Editing an antibody Fv against the RNA-binding protein YhbY

We begin with an antibody Fv that has no settled way of sitting on its target: the modelling cannot place it with any confidence. That target is the ribosome assembly RNA-binding protein YhbY from Eubacteriales, possibly just one domain of it. Every structure and outcome here is a computational prediction, and none comes from an assay.

Here is the target: MINGKQRAMLRKMGNRLDPTIQIGKGGINENVINEARRELFDKELVKISVLRNVPESTKQISDEIARQTGAEVVQVIGRKFVLYKRNEEEPIIML

Here is the starting Fv: VH: EVQLQQSGPELEKPGASVKISCKASGYTFTSYIMNWVKQSNGKSLEWIGNIIPAFELTSYNQKFKGRATLTVDKSSSTAYMQLKSLTSEDSAVYYCARSELRSRYFPYWGQGTTLTVSS VL: DIQMTQSPASLSASVGETVTITCRASKNVGKRLAWYQQKQGKSPQLLVYNGNNLAEGVPSRFSGSGSGTQFSLKINSLQPEDFGSYYCQHYKFYPFTFGGGTKLEIK

Computed backbone of the complex, before any changes:
């Protein structure tokens, strides 16, 4: 579990990210989870956007994807959220 | 097709600074790592450092830390290497080279930029 | 820093011969070693990655072997286009370092 200092660093990095995954009307499905897993494995820090037509809150979406991927939620801002998962084999972000 | 197009040759005096560019095309710039390599006397290869454009996260060879600065412009898919306080030892060919996040060897190289530092 | 000791520094051979270039790392780099070919006036080109995997488009007469601290690049049945310089490079820990190079001249 990341501490407050580590979370602050990750938020700063996350502010510069563009979203690479979008959650639409299909919501959370196997394809979204697999894509999130691949991106977390490759990049450790991933920004995801939730389209306006999704009935669940962004926080609900972020908590569920984090649970299914083993990631931590770094931040939720509007319809976007940032997930972090350390790659234990070869980390690229040094906290 | 992956292409890395570097800026042209540079001629500088000792004490000056230089900034070399590397324009990337044919791939998603923010999904990879950009490395910089120095080749002295047409033989010796040295890794200067790299930058991960997605995070603007840099790592430097200690030999170049404090003198080399790696940056990117994500909007133009361009990486830059600035080298300051030039000496004649900095006369070399400089390459940008792309690696994957998890596979840190270099499948793609720029054409090289020749730097000549002379009084 | 991991020192990469490459040998020989230069090598002359005839077309059709088989040559071997070696590279020794001062510390265990596992399989995180690549080989590059550089022809005069050109950028380096990847030949081998992860110790023994051929890069795309590289002829099968090239092969890499080794792990840990000892690595070899073998070129079977040399062709005229194989002359040039060859470099090993590890990518296990920063800084990444290169061998001193091997200049292969064809008789």
């Amino acid at each position: 579990m990341i501490n407050g200092k580590q979370r602050a660093m990750l938020r700063k990095m996350g502010n510069r990210l563009d979203p690479t995954i979008q959650i639409g009307k299909g919501g959370i499905n196997e394809n979204v989870i697999n894509e999130a897993r691949r991106e977390l494995f490759d990049k450790e820090l991933v920004k995801i956007s939730v389209l306006r037509n999704v009935p669940e809150s962004t926080k609900q979406i972020s908590d569920e994807i984090a649970r299914q991927t083993g990631a931590e939620v770094v931040q939720v801002i509007g319809r976007k959220f940032v997930l972090y998962k350390r790659n234990e084999e070869e980390p690229i972000i040094m906290l | 097709e992956v292409q890395l197009q570097q800026s042209g040759p540079e001629l500088e005096k000792p004490g000056a600074s230089v900034k070399i560019s590397c324009k990337a095309s044919g791939y998603t710039f923010t999904s990879y790592i950009m490395n910089w390599v120095k080749q002295s006397n047409g033989k010796s290869l040295e890794w200067i450092g790299n930058i991960i454009p997605a995070f603007e996260l840099t790592s430097y060879n200690q030999k170049f830390k404090g003198r080399a600065t790696l940056t990117v412009d994500k909007s133009s898919s361009t990486a830059y290497m600035q080298l300051k306080s030039l000496t004649s030892e900095d006369s070399a060919v400089y390459y940008c080279a792309r690696s994957e996040l998890r596979s840190r060897y270099f499948p793609y190289w720029g054409q090289g930029t020749t730097l000549t530092v002379s009084s | 820093d991991i020192q990469m000791t490459q040998s020989p520094a230069s090598l002359s051979a005839s077309v059709g011969e088989t040559v071997t270039i070696t590279c020794r790392a001062s510390k265990n780099v596992g399989k995180r070693l690549a080989w590059y070919q550089q022809k005069q006036g050109k950028s380096p080109q990847l030949l081998v990655y992860n110790g023994n995997n051929l890069a795309e488009g590289v002829p099968s007469r090239f092969s890499g072997s080794g792990s840990g601290t000892q690595f070899s690049l073998k070129i079977n049945s040399l062709q005229p286009e194989d002359f040039g310089s060859y470099y090993c490079q590890h990518y296990k820990f920063y800084p990444f370092t290169f061998g001193g190079g091997t200049k292969l001249e064809i008789k």

HC and LC mark the antibody's heavy and light chains, each numbered sequentially and not by an antibody scheme. Every step edits the current lead, the best design so far, and is judged against it.

We start in CDR-H2 with HC Leu57→Gln, and the predicted call is no difference. A hydrophobic side chain gives way to a polar amide, but neither version finds a reliable position on the target, so there are no contacts to compare. The starting design remains the current lead.

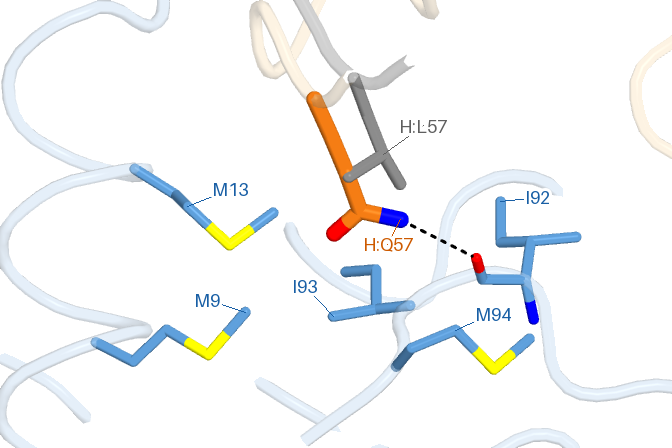
HC Leu57→Gln near target Met13, Ile92, Ile93 and Met94, with the old side chain in gray, the new one in orange and target residues in blue. Here and below, any dashes link polar atoms that lie close in one sampled model; only those that persist from model to model count as bonds in the text.

If we introduce HC Thr30→Arg in CDR-H1, what we will see is looser predicted binding. A small polar residue becomes long and positively charged. The placement is uncertain both before and after, so contacts cannot tell us why this hurts. We leave the edit behind.

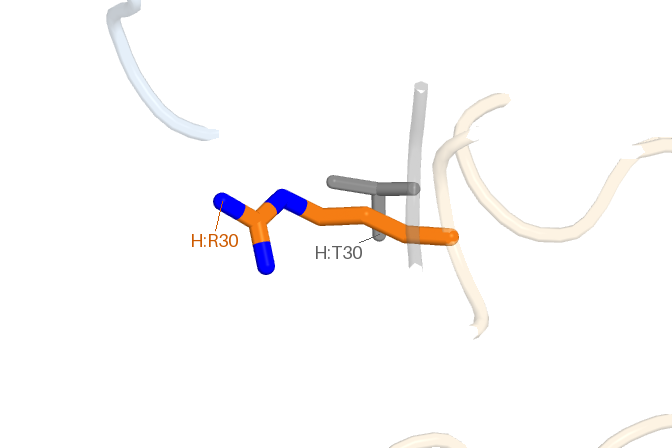
HC Thr30→Arg, with no target residue close enough to be drawn.

Back in CDR-H2, the effect of HC Ala54→Phe on predicted target engagement is an improvement over the current lead. With alanine the Fv had no defined placement. Now it has one, and the new ring rests against target Leu17, in a loop, and Lys43, in a helix. Lysine has a long hydrocarbon stem beneath its charge, so together with leucine it offers a greasy surface that a methyl group would struggle to cover. The ring plausibly anchors the Fv there, and this design becomes the current lead.

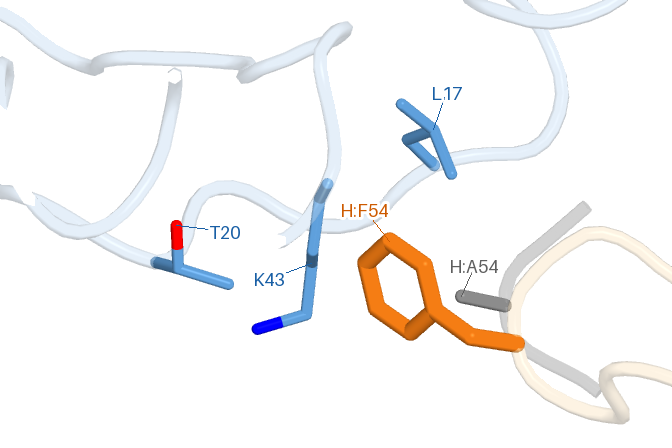
HC Ala54→Phe with target Leu17, Thr20 and Lys43.

Now take HC Phe54→Tyr together with HC Leu101→Asp in CDR-H3. The predicted call is far worse. In the current lead, both original residues lean on target Lys43, and HC Phe54 also covers target Leu17. After the edits, the Fv can no longer be placed reliably. An aspartate might seem a natural partner for lysine, but it gives up leucine's nonpolar surface, while tyrosine adds a hydroxyl that needs accommodating. Either could be responsible, and we keep neither.

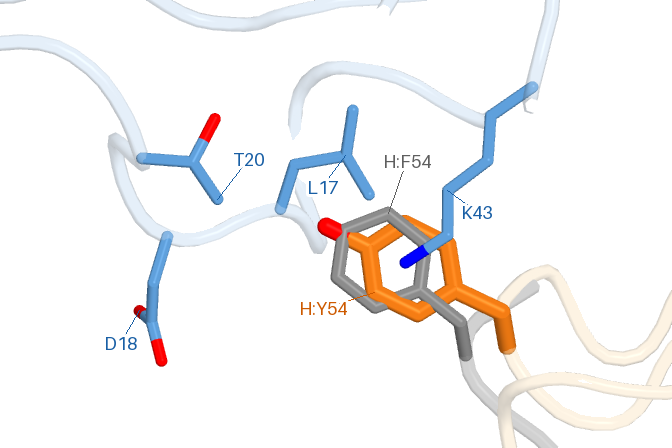
HC Phe54→Tyr with target Leu17, Asp18, Thr20 and Lys43.

If we introduce HC Leu57→Gln with HC Leu101→Gly, what we will see is much looser predicted binding. HC Leu57 had been lying against target Ile93, and HC Leu101 against target Lys43; the variant has no dependable placement. Glycine removes a side chain and makes CDR-H3 more flexible, which makes it a reasonable suspect. The glutamine was neutral earlier, but in a design with no settled interface, so that does not clear it. The current lead stands.

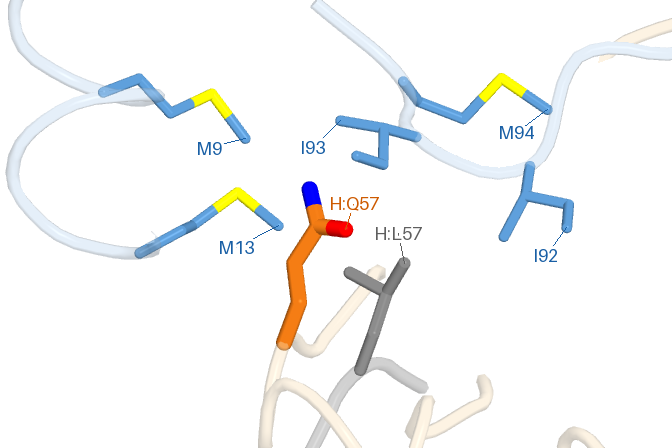
HC Leu57→Gln with target Met9, Met13, Ile92, Ile93 and Met94.

Next we pair HC Phe54→Leu with HC Arg104→Pro in CDR-H3, and predicted engagement falls far below the current lead. We had the ring on target Leu17 and Lys43 and the arginine against target Glu90, and now the model cannot settle on an arrangement. Leucine is hydrophobic but lacks the ring's broad face, and proline restricts the loop's backbone. We cannot separate those possible costs, and both edits are dropped.

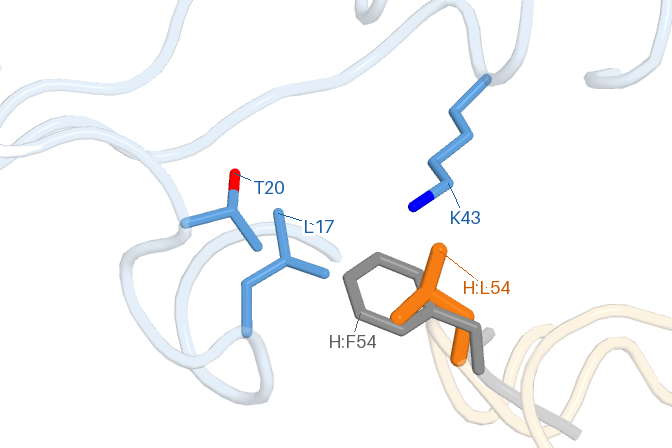
HC Phe54→Leu with target Leu17, Thr20 and Lys43.

For HC Phe55→Asp in CDR-H2 with HC Arg102→Tyr in CDR-H3, the predicted call is far worse. Look at what these residues were doing. HC Phe55 lay across target Met13, Leu17, Lys43, Leu45 and Ile93, a mostly hydrophobic patch. HC Arg102 hydrogen-bonded to the backbone of target Phe41, Asp42 and Glu90, formed a salt bridge with that glutamate, and pressed against target Phe41, Asp42 and Asn87. The variant loses its defined placement. A carboxylate is a poor match for a greasy patch, and tyrosine cannot reproduce arginine's charge or spread of hydrogen-bond donors, so both edits may contribute. Neither is kept.

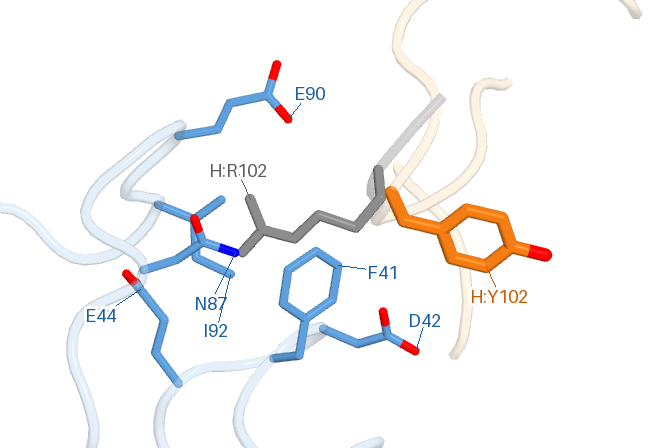
HC Arg102→Tyr with target Phe41, Asp42, Asn87 and Glu90, the variant laid onto the earlier design's pose.

If we introduce HC Phe54→Gln and HC Phe55→Asp, what we will see is much looser predicted binding. These neighbouring rings had covered the target surface around Met13, Leu17, Lys43, Leu45 and Ile93. With both turned polar, no reliable placement emerges, even though HC Arg102 is still present. That suggests this part of CDR-H2 has to supply nonpolar surface. We stay with the current lead.

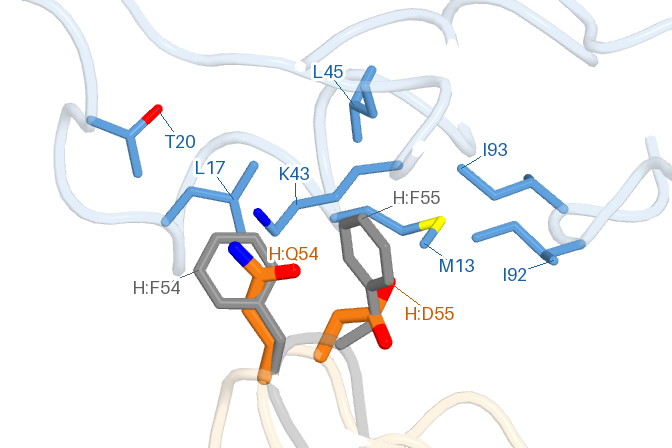
HC Phe54→Gln and Phe55→Asp with target Met13, Leu17, Lys43, Leu45 and Ile93, the variant laid onto the earlier design's pose.

With HC Leu101→Phe alone, predicted engagement is comparable to the current lead. Leucine touched target Lys43, and the ring keeps that contact while also reaching target Ile92. So the position appears to accept a larger hydrophobic residue, but the extra contact brings no clear gain. Leucine stays.

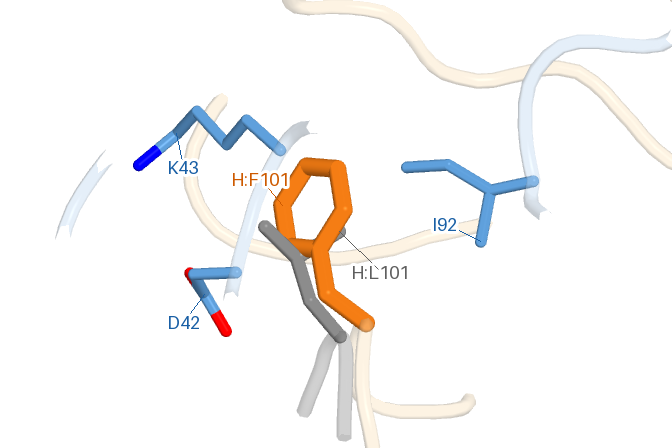
HC Leu101→Phe with target Asp42, Lys43 and Ile92.

Now we combine HC Phe55→Ile with HC Leu57→Gln, and the predicted call is better. Isoleucine keeps the contacts with target Met13 and Ile93 but gives up Leu17, Lys43 and Leu45. Glutamine still lies against target Ile93, as leucine did, and it also touches Met94 and hydrogen-bonds to the backbone of Ile92 and Met94. An amide suits this loop near the target's C-terminus because it can both donate and accept hydrogen bonds.

The surroundings adjust too. HC Ser31 gains a hydrogen bond to target Lys43, HC Phe54 reaches target Ile92, and HC Lys74, in the framework, bonds to the backbone of target Arg16. Meanwhile HC Ile52 leaves target Ile92, and HC Arg102 stops packing against target Phe41 and Asp42. The new hydrogen bonds may outweigh the lost packing, though neither edit has been tried alone on this lead. Both go forward in the new current lead.

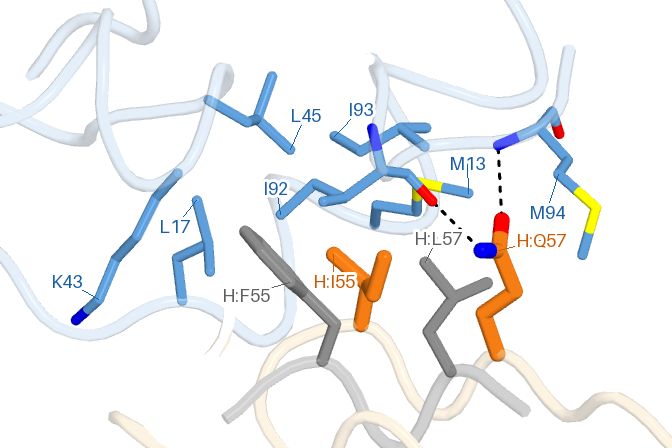
HC Phe55→Ile and Leu57→Gln with target Met13, Leu17, Lys43, Leu45, Ile92, Ile93 and Met94.

If we introduce LC Val29→Ile in CDR-L1, what we will see is steady predicted binding. Neither side chain makes lasting contact with the target, so an added methylene has little to offer. Elsewhere, HC Glu56 comes to rest against target Arg16, with no evident benefit. We keep the valine.

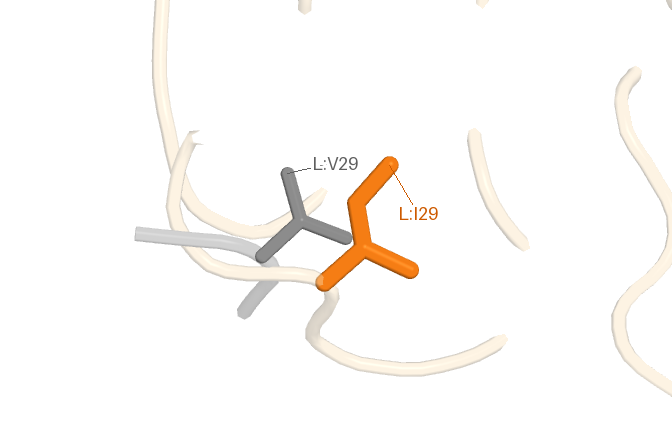
LC Val29→Ile, with no target residue near enough to be drawn.

The effect of HC Phe54→Asp with HC Arg102→Ser on predicted engagement is a large reduction, and the Fv sits differently on the target. The ring had covered target Leu17, Lys43 and Ile92; the aspartate instead forms a salt bridge with target Lys12. The arginine had bonded to the backbone of target Phe41, Asp42 and Glu90; the serine only grazes target Met13, Ile92 and Ile93. The new salt bridge apparently cannot make up for the interface that is lost, and both edits are discarded.

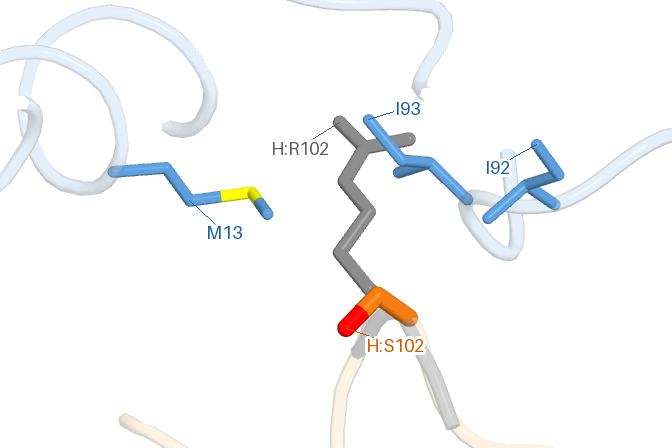
HC Arg102→Ser with target Met13, Ile92 and Ile93, the old binder laid onto the new pose.

For HC Ser31→Asp in CDR-H1 with HC Arg104→Lys, the predicted call is better. The serine's hydrogen bond to target Lys43 becomes a salt bridge, placing a negative charge at the lysine's tip while HC Phe54 still packs against that residue. At HC position 104, arginine only brushed target Ile92, and lysine makes no lasting contact. HC Arg102 also picks up target Ile92, while HC Leu101 lets go of target Lys43. The salt bridge is the most visible explanation, but the edits came together, so that remains an inference. Both are carried into the new current lead.

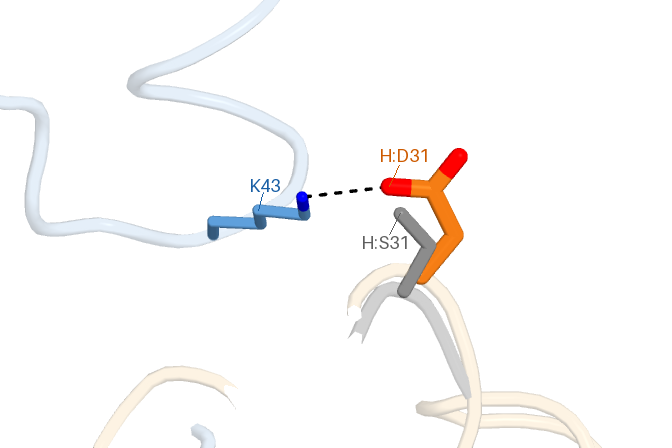
HC Ser31→Asp with target Lys43.

If we introduce HC Phe54→Tyr and HC Glu56→Asp, both in CDR-H2, what we will see is looser predicted binding. Tyrosine holds on to target Leu17 and Lys43 and adds a hydrogen bond to the Lys43 backbone, but loses Ile92. The shorter aspartate keeps glutamate's salt bridge with target Arg16 but no longer packs against it. HC Leu101 regains target Lys43. Even conservative swaps can cost something, perhaps here through the lost packing, though we cannot say which matters more. We keep neither.

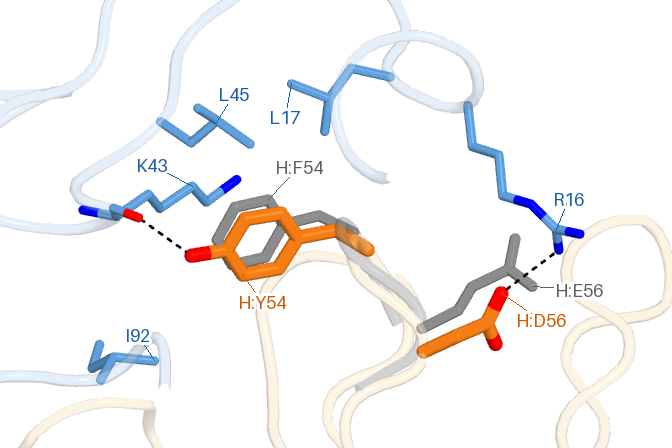
HC Phe54→Tyr and Glu56→Asp with target Arg16, Leu17, Lys43 and Ile92.

With HC Gln57→Phe and HC Arg102→Ser, predicted engagement drops far below the current lead. The glutamine had been bonding to the backbone of target Ile92 and Met94. The arginine had done the same at target Asp42 and Glu90, while lying against Asn87, Glu90 and Ile92. A phenyl ring cannot make those bonds, and serine is probably too short to. The Fv is left without a reliable placement, and the edits are set aside.

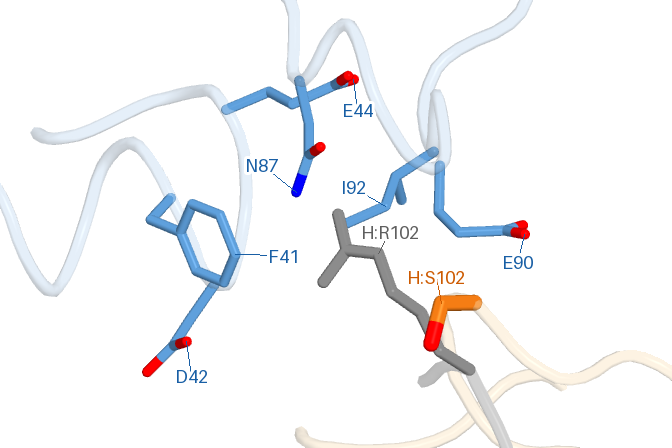
HC Arg102→Ser with target Phe41, Asp42, Asn87, Glu90 and Ile92.

The best design overall therefore carries HC Ser31→Asp, Ala54→Phe, Phe55→Ile, Leu57→Gln and Arg104→Lys. It is predicted to bind far better than the starting Fv, and its interface is modelled with confidence.

Here is its sequence: VH: EVQLQQSGPELEKPGASVKISCKASGYTFTDYIMNWVKQSNGKSLEWIGNIIPFIEQTSYNQKFKGRATLTVDKSSSTAYMQLKSLTSEDSAVYYCARSELRSKYFPYWGQGTTLTVSS VL: DIQMTQSPASLSASVGETVTITCRASKNVGKRLAWYQQKQGKSPQLLVYNGNNLAEGVPSRFSGSGSGTQFSLKINSLQPEDFGSYYCQHYKFYPFTFGGGTKLEIK

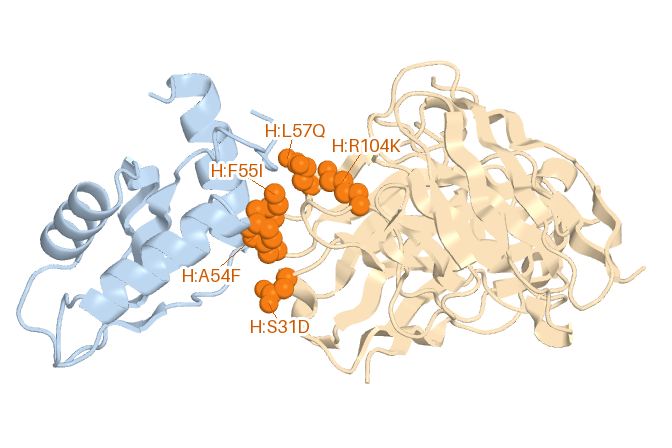
The whole final complex, with the target in pale blue, the binder in pale orange and side chains that differ from the start as orange spheres.

So what does this target want? The predictions favor a hydrophobic centre in CDR-H2, with phenylalanine at HC 54 against target Leu17, Lys43 and Ile92, and a nonpolar residue such as isoleucine at HC 55 against target Met13 and Ile93. HC Phe54 is the only gain traced to a single edit. Beside them, HC 101 takes leucine or phenylalanine about equally well.

Around that centre, the predictions favor polar side chains that can reach the target's backbone: glutamine at HC 57 for target Ile92 and Met94, arginine at HC 102 for target Asp42 and Glu90, and the framework's HC Lys74 for target Arg16. Complementary charges complete the modelled interface, with HC Asp31 facing target Lys43, HC Glu56 facing target Arg16, and LC Arg32 facing target Glu90.

The predictions argue against replacing HC Phe54 or Arg102, putting aspartate at HC 55 or 101, and putting glycine at HC 101 or proline at HC 104. Those warnings all come from paired edits, so the individual blame is uncertain. In these models, an added contact or salt bridge is no guarantee of improvement, and the favored designs keep both the hydrophobic centre and the backbone hydrogen bonds around it.